User: Here is a 91-residue minibinder and its target, an FAD-dependent oxidoreductase from Flavobacteriaceae, possibly just one domain of it.

Target: MKEYDVVVVGGGPAGGQVSRSLAKRGVNVLLVEKYNSFALNNFSSAGMTLEPMDEFNLSESVVGAYWKDLVIQCTKDIYTCESTNKKGVVLNFQKLREFLAEETKKFDGNVLMGHKYIGKTIKEDCVLVSLLAYDKSREVQIKTKLVVDATGPLRKVMYNANEQQPEMILGSGTEYEIKVSQEIYDNYKDKLLFFLGHKWAIKGTPGFSQWRTES

Starting design: SRRELVEAIREIREEVYSVFEKLQEKYNVDIEHEPPELQLDTEDEDDLDNVLVINFQPPVKVKIPDDLTPEELAYALIPIGFLMMFQGGIN

Predicted starting complex, target first:
């Protein structure tokens, strides 16, 4: 039975960040992700300014696109904040998660892909974590001192499947990658667009960013 | 020790909030937020050596002022998006 100091469940940005930071501190960490590849996750990229790239030691390799102009489309008005220089990024979510997992390994941490968390057994001084191996359809048990739940809003480790969770407001998003003419791409390629008002979306804020060219 | 592990994880989480607060200051946006404590499997904050499970992504509460201009609102949403990516669930 393999043993670790910390098991981090969930290979998203939160899980990857905590796992690489623990590994950098010399902690024997295991990051567990249920997907075999980070290409399988449908989470949207978020707009961000440039400052967190340096403060969080994020590689430029995780950037999907840069933007310099901030465009705010209201119901009747449009506001443009122009800049001569890049002001921010939109991250490629697959590359972000891949980078964080690779950093975990770089600092002698461990990453286990294709294993789904299915339960825990609490002992006096440790936790036995049960995982389902995707490729072999078998259970694997791991011993650890501490489990970190980074499964996002589902909180699968903190709450058992049939436990009542606290009431909260949940949001969901949908992202489409669309092909556009070169003229449309050239017009919007350096812009981050926000649409404000109920005309554009009920209870949400749609956005638009450059992802890649249509040729 | 387990206490040291819990404190390290707490420090890592505080680094995310430190970046969020710097972004608020840079863009002069006053976003009320309630920085949640890490959700631990014990209610006793003095009993860290018995913690076995930590929720790294407890619910994040933010309040956006009602009187923001569209530009101010857009600049508020950027730091909030950062916080949701690394601490909350991404939508």
């Amino acid at each position: 039975m393999k043993e670790y100091d910390v098991v981090v469940v969930g290979g998203g940005p939160a899980g990857g960040q905590v796992s690489r930071s623990l590994a950098k501190r010399g902690v024997n960490v295991l990051l567990v992700e249920k997907y075999n590849s980070f290409a399988l996750n449908n989470f949207s990229s978020a707009g961000m300014t440039l400052e967190p790239m340096d403060e969080f030691n994020l590689s430029e390799s995780v950037v999907g696109a840069y933007w310099k102009d901030l465009v705010i489309q209201c119901t009747k008005d449009i506001y443009t904040c122009e800049s001569t220089n890049k002001k921010g990024v939109v991250l490629n979510f697959q590359k972000l998660r891949e980078f964080l997992a690779e950093e975990t390994k770089k600092f002698d941490g461990n990453v286990l892909m294709g294993h789904k968390y299915i339960g825990k057994t609490i002992k006096e001084d440790c936790v036995l974590v049960s995982l389902l191996a995707y490729d072999k359809s078998r259970e694997v048990q791991i011993k650890t001192k501490l489990v970190v739940d980074a499964t996002g809003p589902l909180r699968k480790v903190m709450y058992n499947a049939n436990e009542q969770q606290p009431e909260m407001i949940l949001g969901s998003g949908t992202e489409y990658e669309i092909k556009v003419s070169q003229e449309i791409y050239d017009n919007y390629k350096d812009k981050l667009l926000f649409f404000l008002g109920h005309k554009w979306a009920i209870k949400g804020t749609p956005g638009f960013s450059q992802w890649r060219t249509e040729s | 020790s387990r206490r040291e592990l819990v404190e390290a994880i707490r420090e890592i989480r505080e680094e995310v909030y430190s970046v969020f607060e710097k972004l608020q200051e840079k863009y002069n946006v006053d976003i009320e937020h309630e920085p949640p404590e890490l959700q631990l499997d014990t209610e006793d904050e003095d009993d860290l050596d018995n913690v076995l499970v930590i929720n790294f992504q407890p619910p994040v509460k933010v309040k956006i002022p009602d009187d923001l201009t569209p530009e101010e609102l857009a600049y508020a949403l950027i730091p909030i998006g950062f916080l949701m990516m690394f601490q909350g669930g991404i939508n």

How does the binder sit?

Reply: The structures and the effects of swaps all come from computational prediction, judged at the interface, and are not measured.

The binder's first helix lies against target V18, L22, P52 and F56, with salt bridges to R25 and E51. Binder L52, I54 and F56 form backbone hydrogen bonds with target V147 and D149. The second helix runs from target I72 and F194 past M48 to P13. Each step is compared with the template, the best design so far.

User: What does A74→I do?

Reply: It is expected to hurt. Binder A74, in the second helix, packs against target L70, I72 and F194, and isoleucine reaches only those same residues. Meanwhile, binder L73 loses target L196 and binder L77 loses target F194. Alanine probably fills the space already, so a branched side chain may push the helix away.

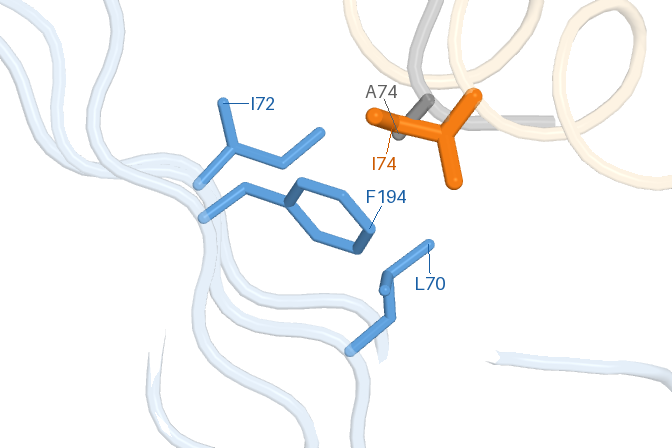
A74→I beside target L70, I72 and F194, with the old side chain gray, the new one orange and target residues blue. Dashes in these pictures mark polar contacts in a single prediction; only those that persist from model to model count as bonds in the text.

User: And M85→F, further along that helix?

Reply: This scores below the template. Methionine touches target P13 and L91, and phenylalanine adds S45, F93 and L96. However, neighboring binder F86 comes away from target Q17 and F56. The rigid ring may gain its contacts at its neighbor's expense, where a flexible methionine can adapt.

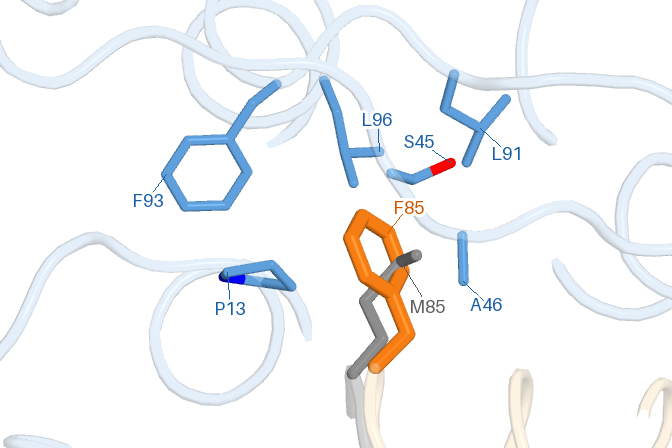
M85→F with target P13, S45, A46, L91, F93 and L96.

User: What about H33→Y?

Reply: It is predicted to bind more tightly and becomes the template. Neither side chain at this position in the binder's first strand has a lasting target contact. Elsewhere, binder A8 gains packing on target R25 and binder I9 on target V148, while binder I12 loses packing on target R25 and binder I78 on target T49. These exchanges don't clearly explain the gain.

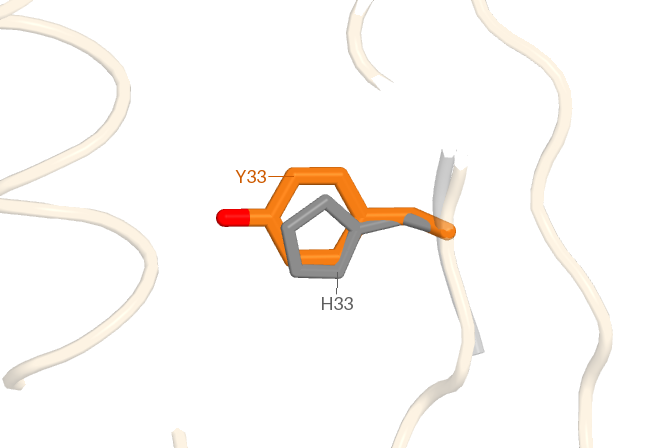
H33→Y, with no target residue near enough to draw.

User: How does I9→V/L52→V/I78→M fare?

Reply: The combination is superior by the score, and all three swaps carry forward. In the first helix, V9 keeps target L22 and V148 but gives up V18. In the third strand, V52 loses target C126 while keeping I122, V127 and the backbone bond to V147. In the second helix, M78 adds target G47 and F194 to M48 and W67, plausibly through its longer reach. All remain hydrophobic, and this step cannot assign credit among them.

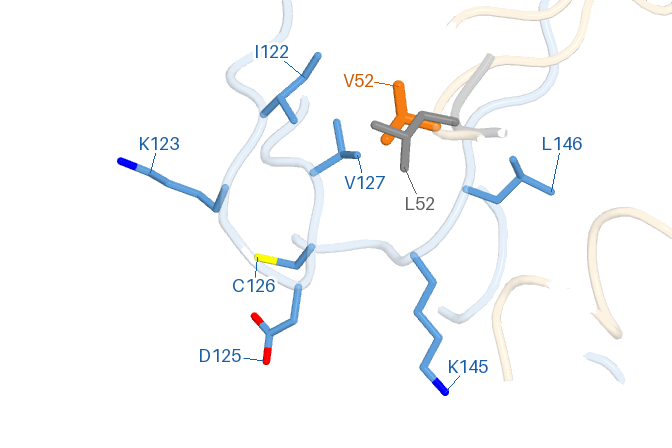
L52→V with target I122, C126, V127 and nearby residues.

User: What happens with V16→Q?

Reply: Binding is predicted to be weaker. Binder V16, in the first helix, rests on target Q17 and F56, whereas glutamine keeps only F56. Binder V9 also loses target V148, and binder E37 its salt bridge to target R155, despite some new contacts elsewhere. A compact nonpolar group probably fits beside that aromatic ring better than a long polar one.

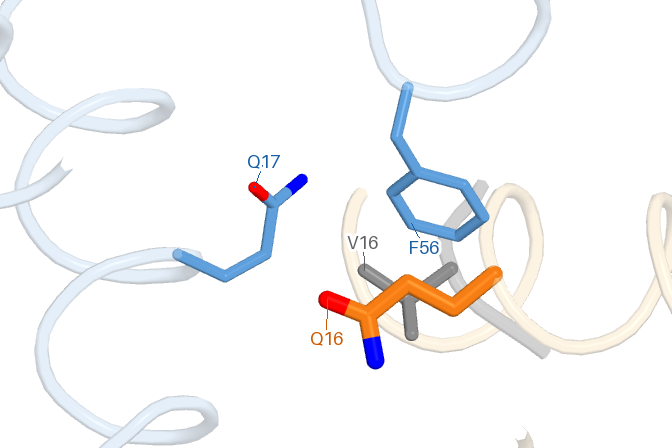
V16→Q with target Q17 and F56.

User: And Q57→D?

Reply: That swap is inferior by the score. Binder Q57, in the loop after the third strand, packs on target A14 and A150 and hydrogen-bonds to the backbone of G152. Aspartate keeps A14 and the bond but loses A150, and binder E37 and N55 stop packing on target R155. Placing a negative charge among these small uncharged residues may be costly.

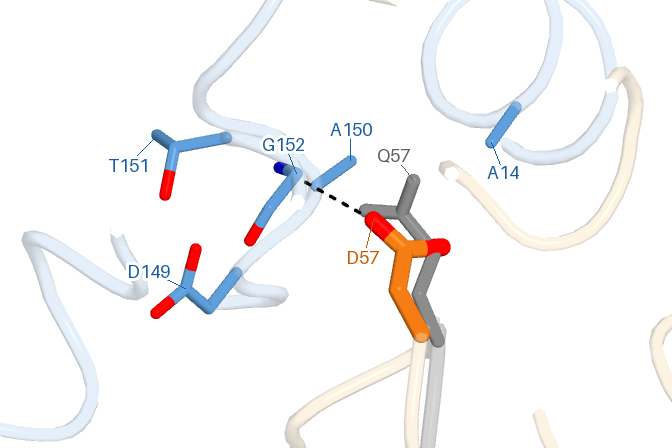
Q57→D with target A14, A150, G152 and their neighbors.

User: What does F82→Y change?

Reply: It scores below the template. Binder F82, in the second helix, lies against target M48, P52 and F56, and tyrosine loses M48. Nearby contacts rearrange too, with binder M85 leaving target F43 and L96 for P13. The only chemical addition is a hydroxyl, which probably lacks room or a partner in this nonpolar patch.

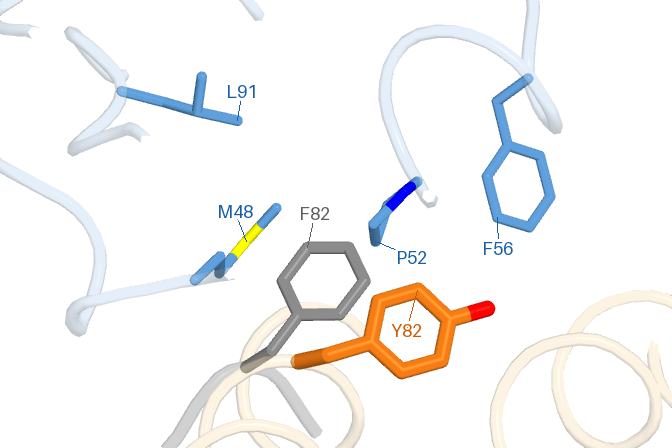
F82→Y with target M48, P52, F56 and L91.

User: What about Q57→V?

Reply: It scores about level with the template, which stays. Valine only grazes target A14, giving up both A150 and the hydrogen bond to G152. Those contacts therefore seem dispensable, suggesting that aspartate's trouble lies in its charge more than in the lost packing.

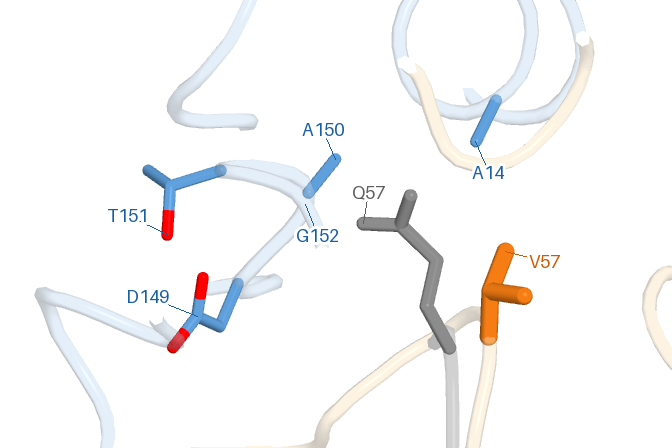
Q57→V with target A14, A150, G152 and their neighbors.

User: How does Q24→M do?

Reply: It is expected to help, and joins the template. Neither residue at this first-helix position keeps in touch with the target. Yet binder F20 gains target F56, binder K22 gains target E55, and binder L77 gains target T205, while binder L23 and Y27 leave target E51 and Y27 also leaves T49. The helix may settle differently, so any benefit appears indirect.

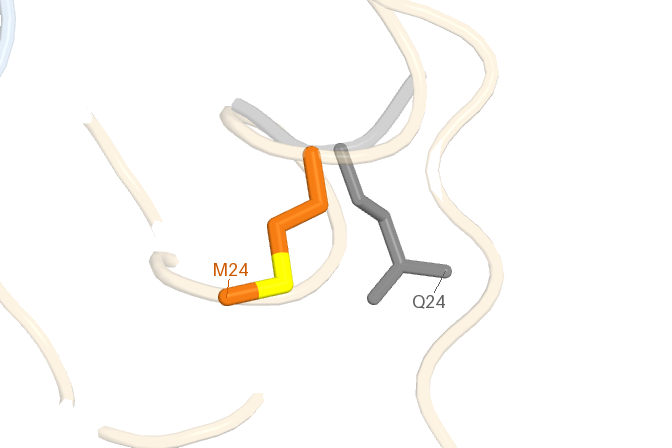
Q24→M, with no target residue close enough to show.

User: And V16→Q on this template?

Reply: Here it scores far below the template. Glutamine again keeps target F56 and loses Q17. The contact of binder V9 with target V148 and the salt bridge from binder E37 to target R155 disappear again, and binder F20 loses its new hold on target F56. Renewed contacts with target E51 and T49 evidently don't compensate.

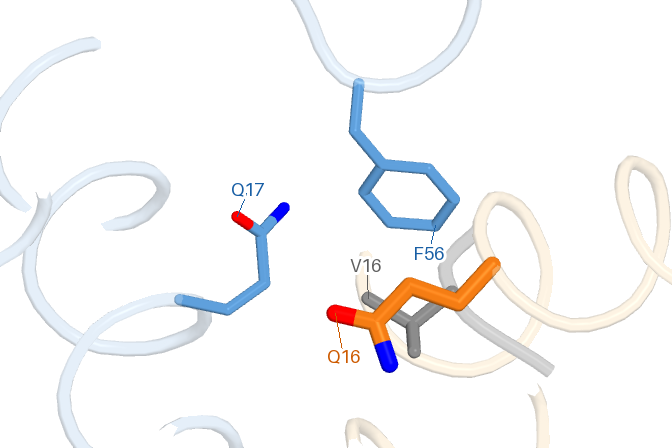
V16→Q on the updated template, with target Q17 and F56.

User: What about V16→Q/P36→L/M84→Q?

Reply: This design is predicted to bind much more weakly. Binder positions 36, in a loop, and 84, in the second helix, make no steady target contact before or after. Q16 again loses target Q17, and binder K26 loses its salt bridge to target E51. Since V16→Q alone gives a large drop, it is the likely cause, and the other swaps don't rescue it.

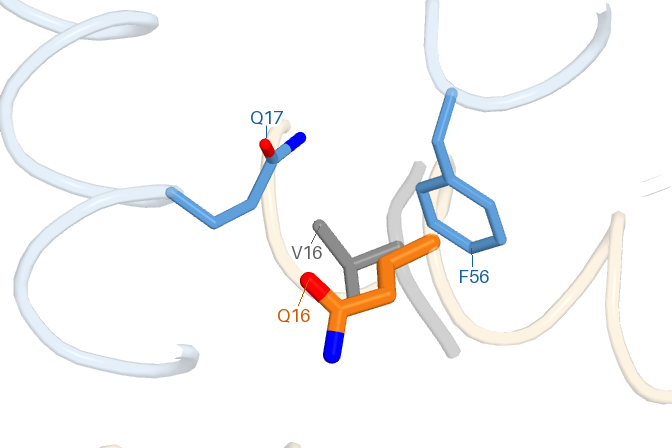
V16→Q from the combined step, with target Q17 and F56.

User: What does M78→I do?

Reply: The score is essentially unchanged, so methionine stays. Both side chains touch target M48, W67 and F194, and isoleucine trades G47 and L70 for L192. This hydrophobic pocket seems to accept either shape. Because the swap reverses part of the earlier three-swap gain, it also casts doubt on methionine as that gain's source.

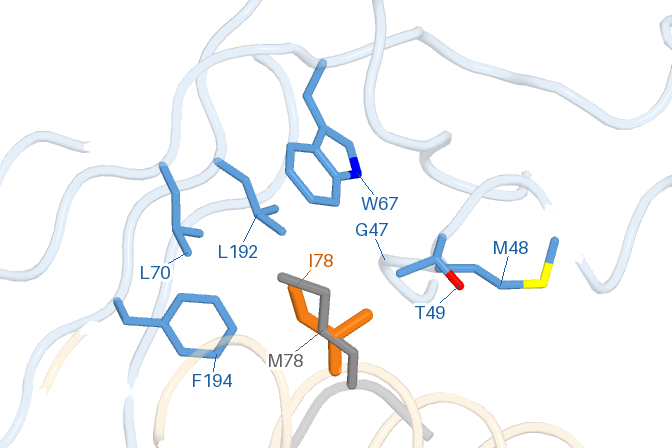
M78→I with target G47, M48, W67, L70, L192 and F194.

User: And V6→I/V16→F/N91→D?

Reply: Together they are expected to hurt. In the first helix, I6 touches target L146 just as valine does, while F16 keeps target F56 but loses Q17. At the binder's tail, D91 brushes target N41, where asparagine has no steady contact. Losing Q17 echoes the glutamine variants and hints that position 16 has little room, but no swap is isolated here.

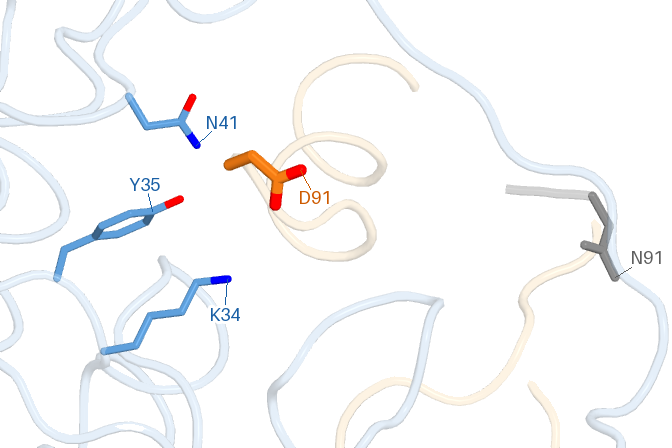
N91→D with target K34, Y35 and N41, the old binder overlaid on the new pose.

User: What happens with Q87→G?

Reply: It is inferior by the score. Binder Q87, in the second helix, only skims target G152 and P153, and glycine has no steady contact. Further back along that helix, binder L73 loses target L196 and binder L77 loses target F194 and T205. Glycine tends to destabilize helices, which may matter more than the faint contact it removes.

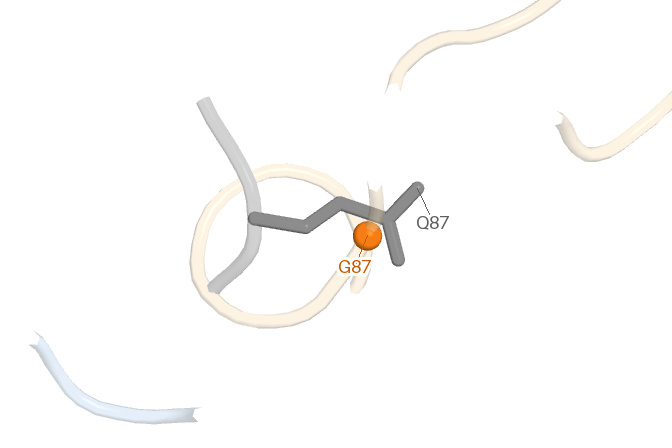
Q87→G, with no target residue within drawing range.

User: How about L5→V?

Reply: Predicted binding is about the same, and the template stands. Near the start of the first helix, leucine touches target D5, V6, V27 and K145. Valine keeps V6 and picks up L146, while contacts with target E51 and T49 return further along the helix. This spot seems to tolerate a smaller hydrophobic residue.

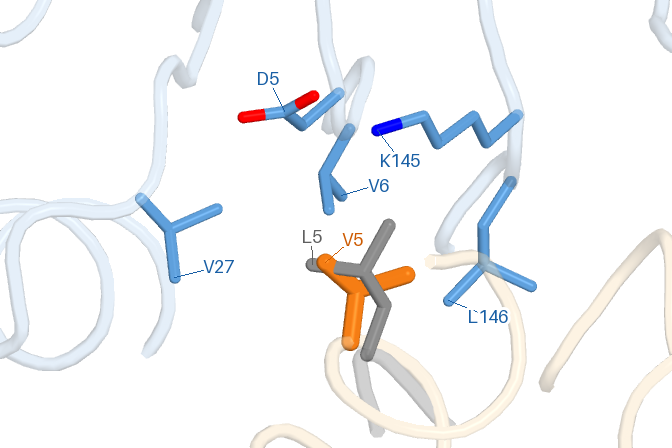
L5→V with target D5, V6, V27, K145 and L146.

User: And E7→D/Q39→E/V52→Y?

Reply: The set scores on a par with the template and is not kept. Binder position 7, in the first helix, stays clear of the target. In the second strand, E39 turns a hydrogen bond with target K120 into a salt bridge and touches I122. Y52 keeps valine's contacts and adds target C126 and a hydrogen bond to the E124 backbone. The new polar bonds may merely repay the cost of shedding water, or the swaps may offset one another.

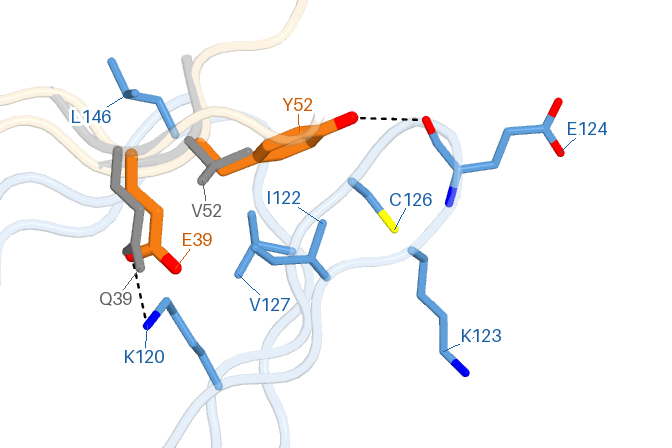
V52→Y and Q39→E with target K120, I122, E124, C126, V127 and nearby residues.

User: Which design comes out best overall?

Reply: The one carrying I9→V/Q24→M/H33→Y/L52→V/I78→M. It scores far above the start, and its interface is predicted with confidence.

Final design: SRRELVEAVREIREEVYSVFEKLMEKYNVDIEYEPPELQLDTEDEDDLDNVVVINFQPPVKVKIPDDLTPEELAYALMPIGFLMMFQGGIN

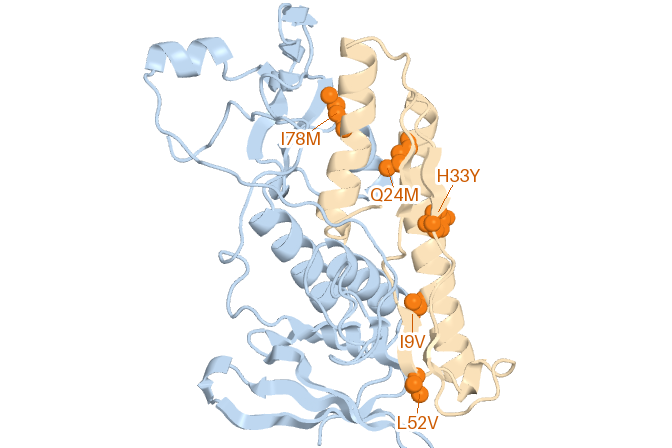
The whole final complex, with the target pale blue, the binder pale orange and side chains that differ from the start as orange spheres.

User: So what does this target want from a binder?

Reply: The predictions favor two helices with closely fitted hydrophobic faces, plus backbone pairing from binder positions 52, 54 and 56 to target V147 and D149. That pairing persists with leucine, valine or tyrosine at 52.

On the first helix, they favor compact valine at 16 against target Q17 and F56, with aliphatic residues at 5, 9 and 12. Binder E11 and E15 pair with target R25, and binder K22 and K26 with target E55 and E51, though no step swaps these charges.

On the second helix, they favor small alanine at 74, methionine or isoleucine at 78, phenylalanine at 82 and flexible methionine at 85, beside F86. Binder Y33 and M24 are also favored, despite having no steady target contact.

The choices to avoid, by these predictions, are glutamine at 16, aspartate at 57, glycine at 87, and extra bulk as isoleucine at 74, tyrosine at 82 or phenylalanine at 85. A side chain that reaches more of the target can still lower the score, apparently when it unseats its neighbors.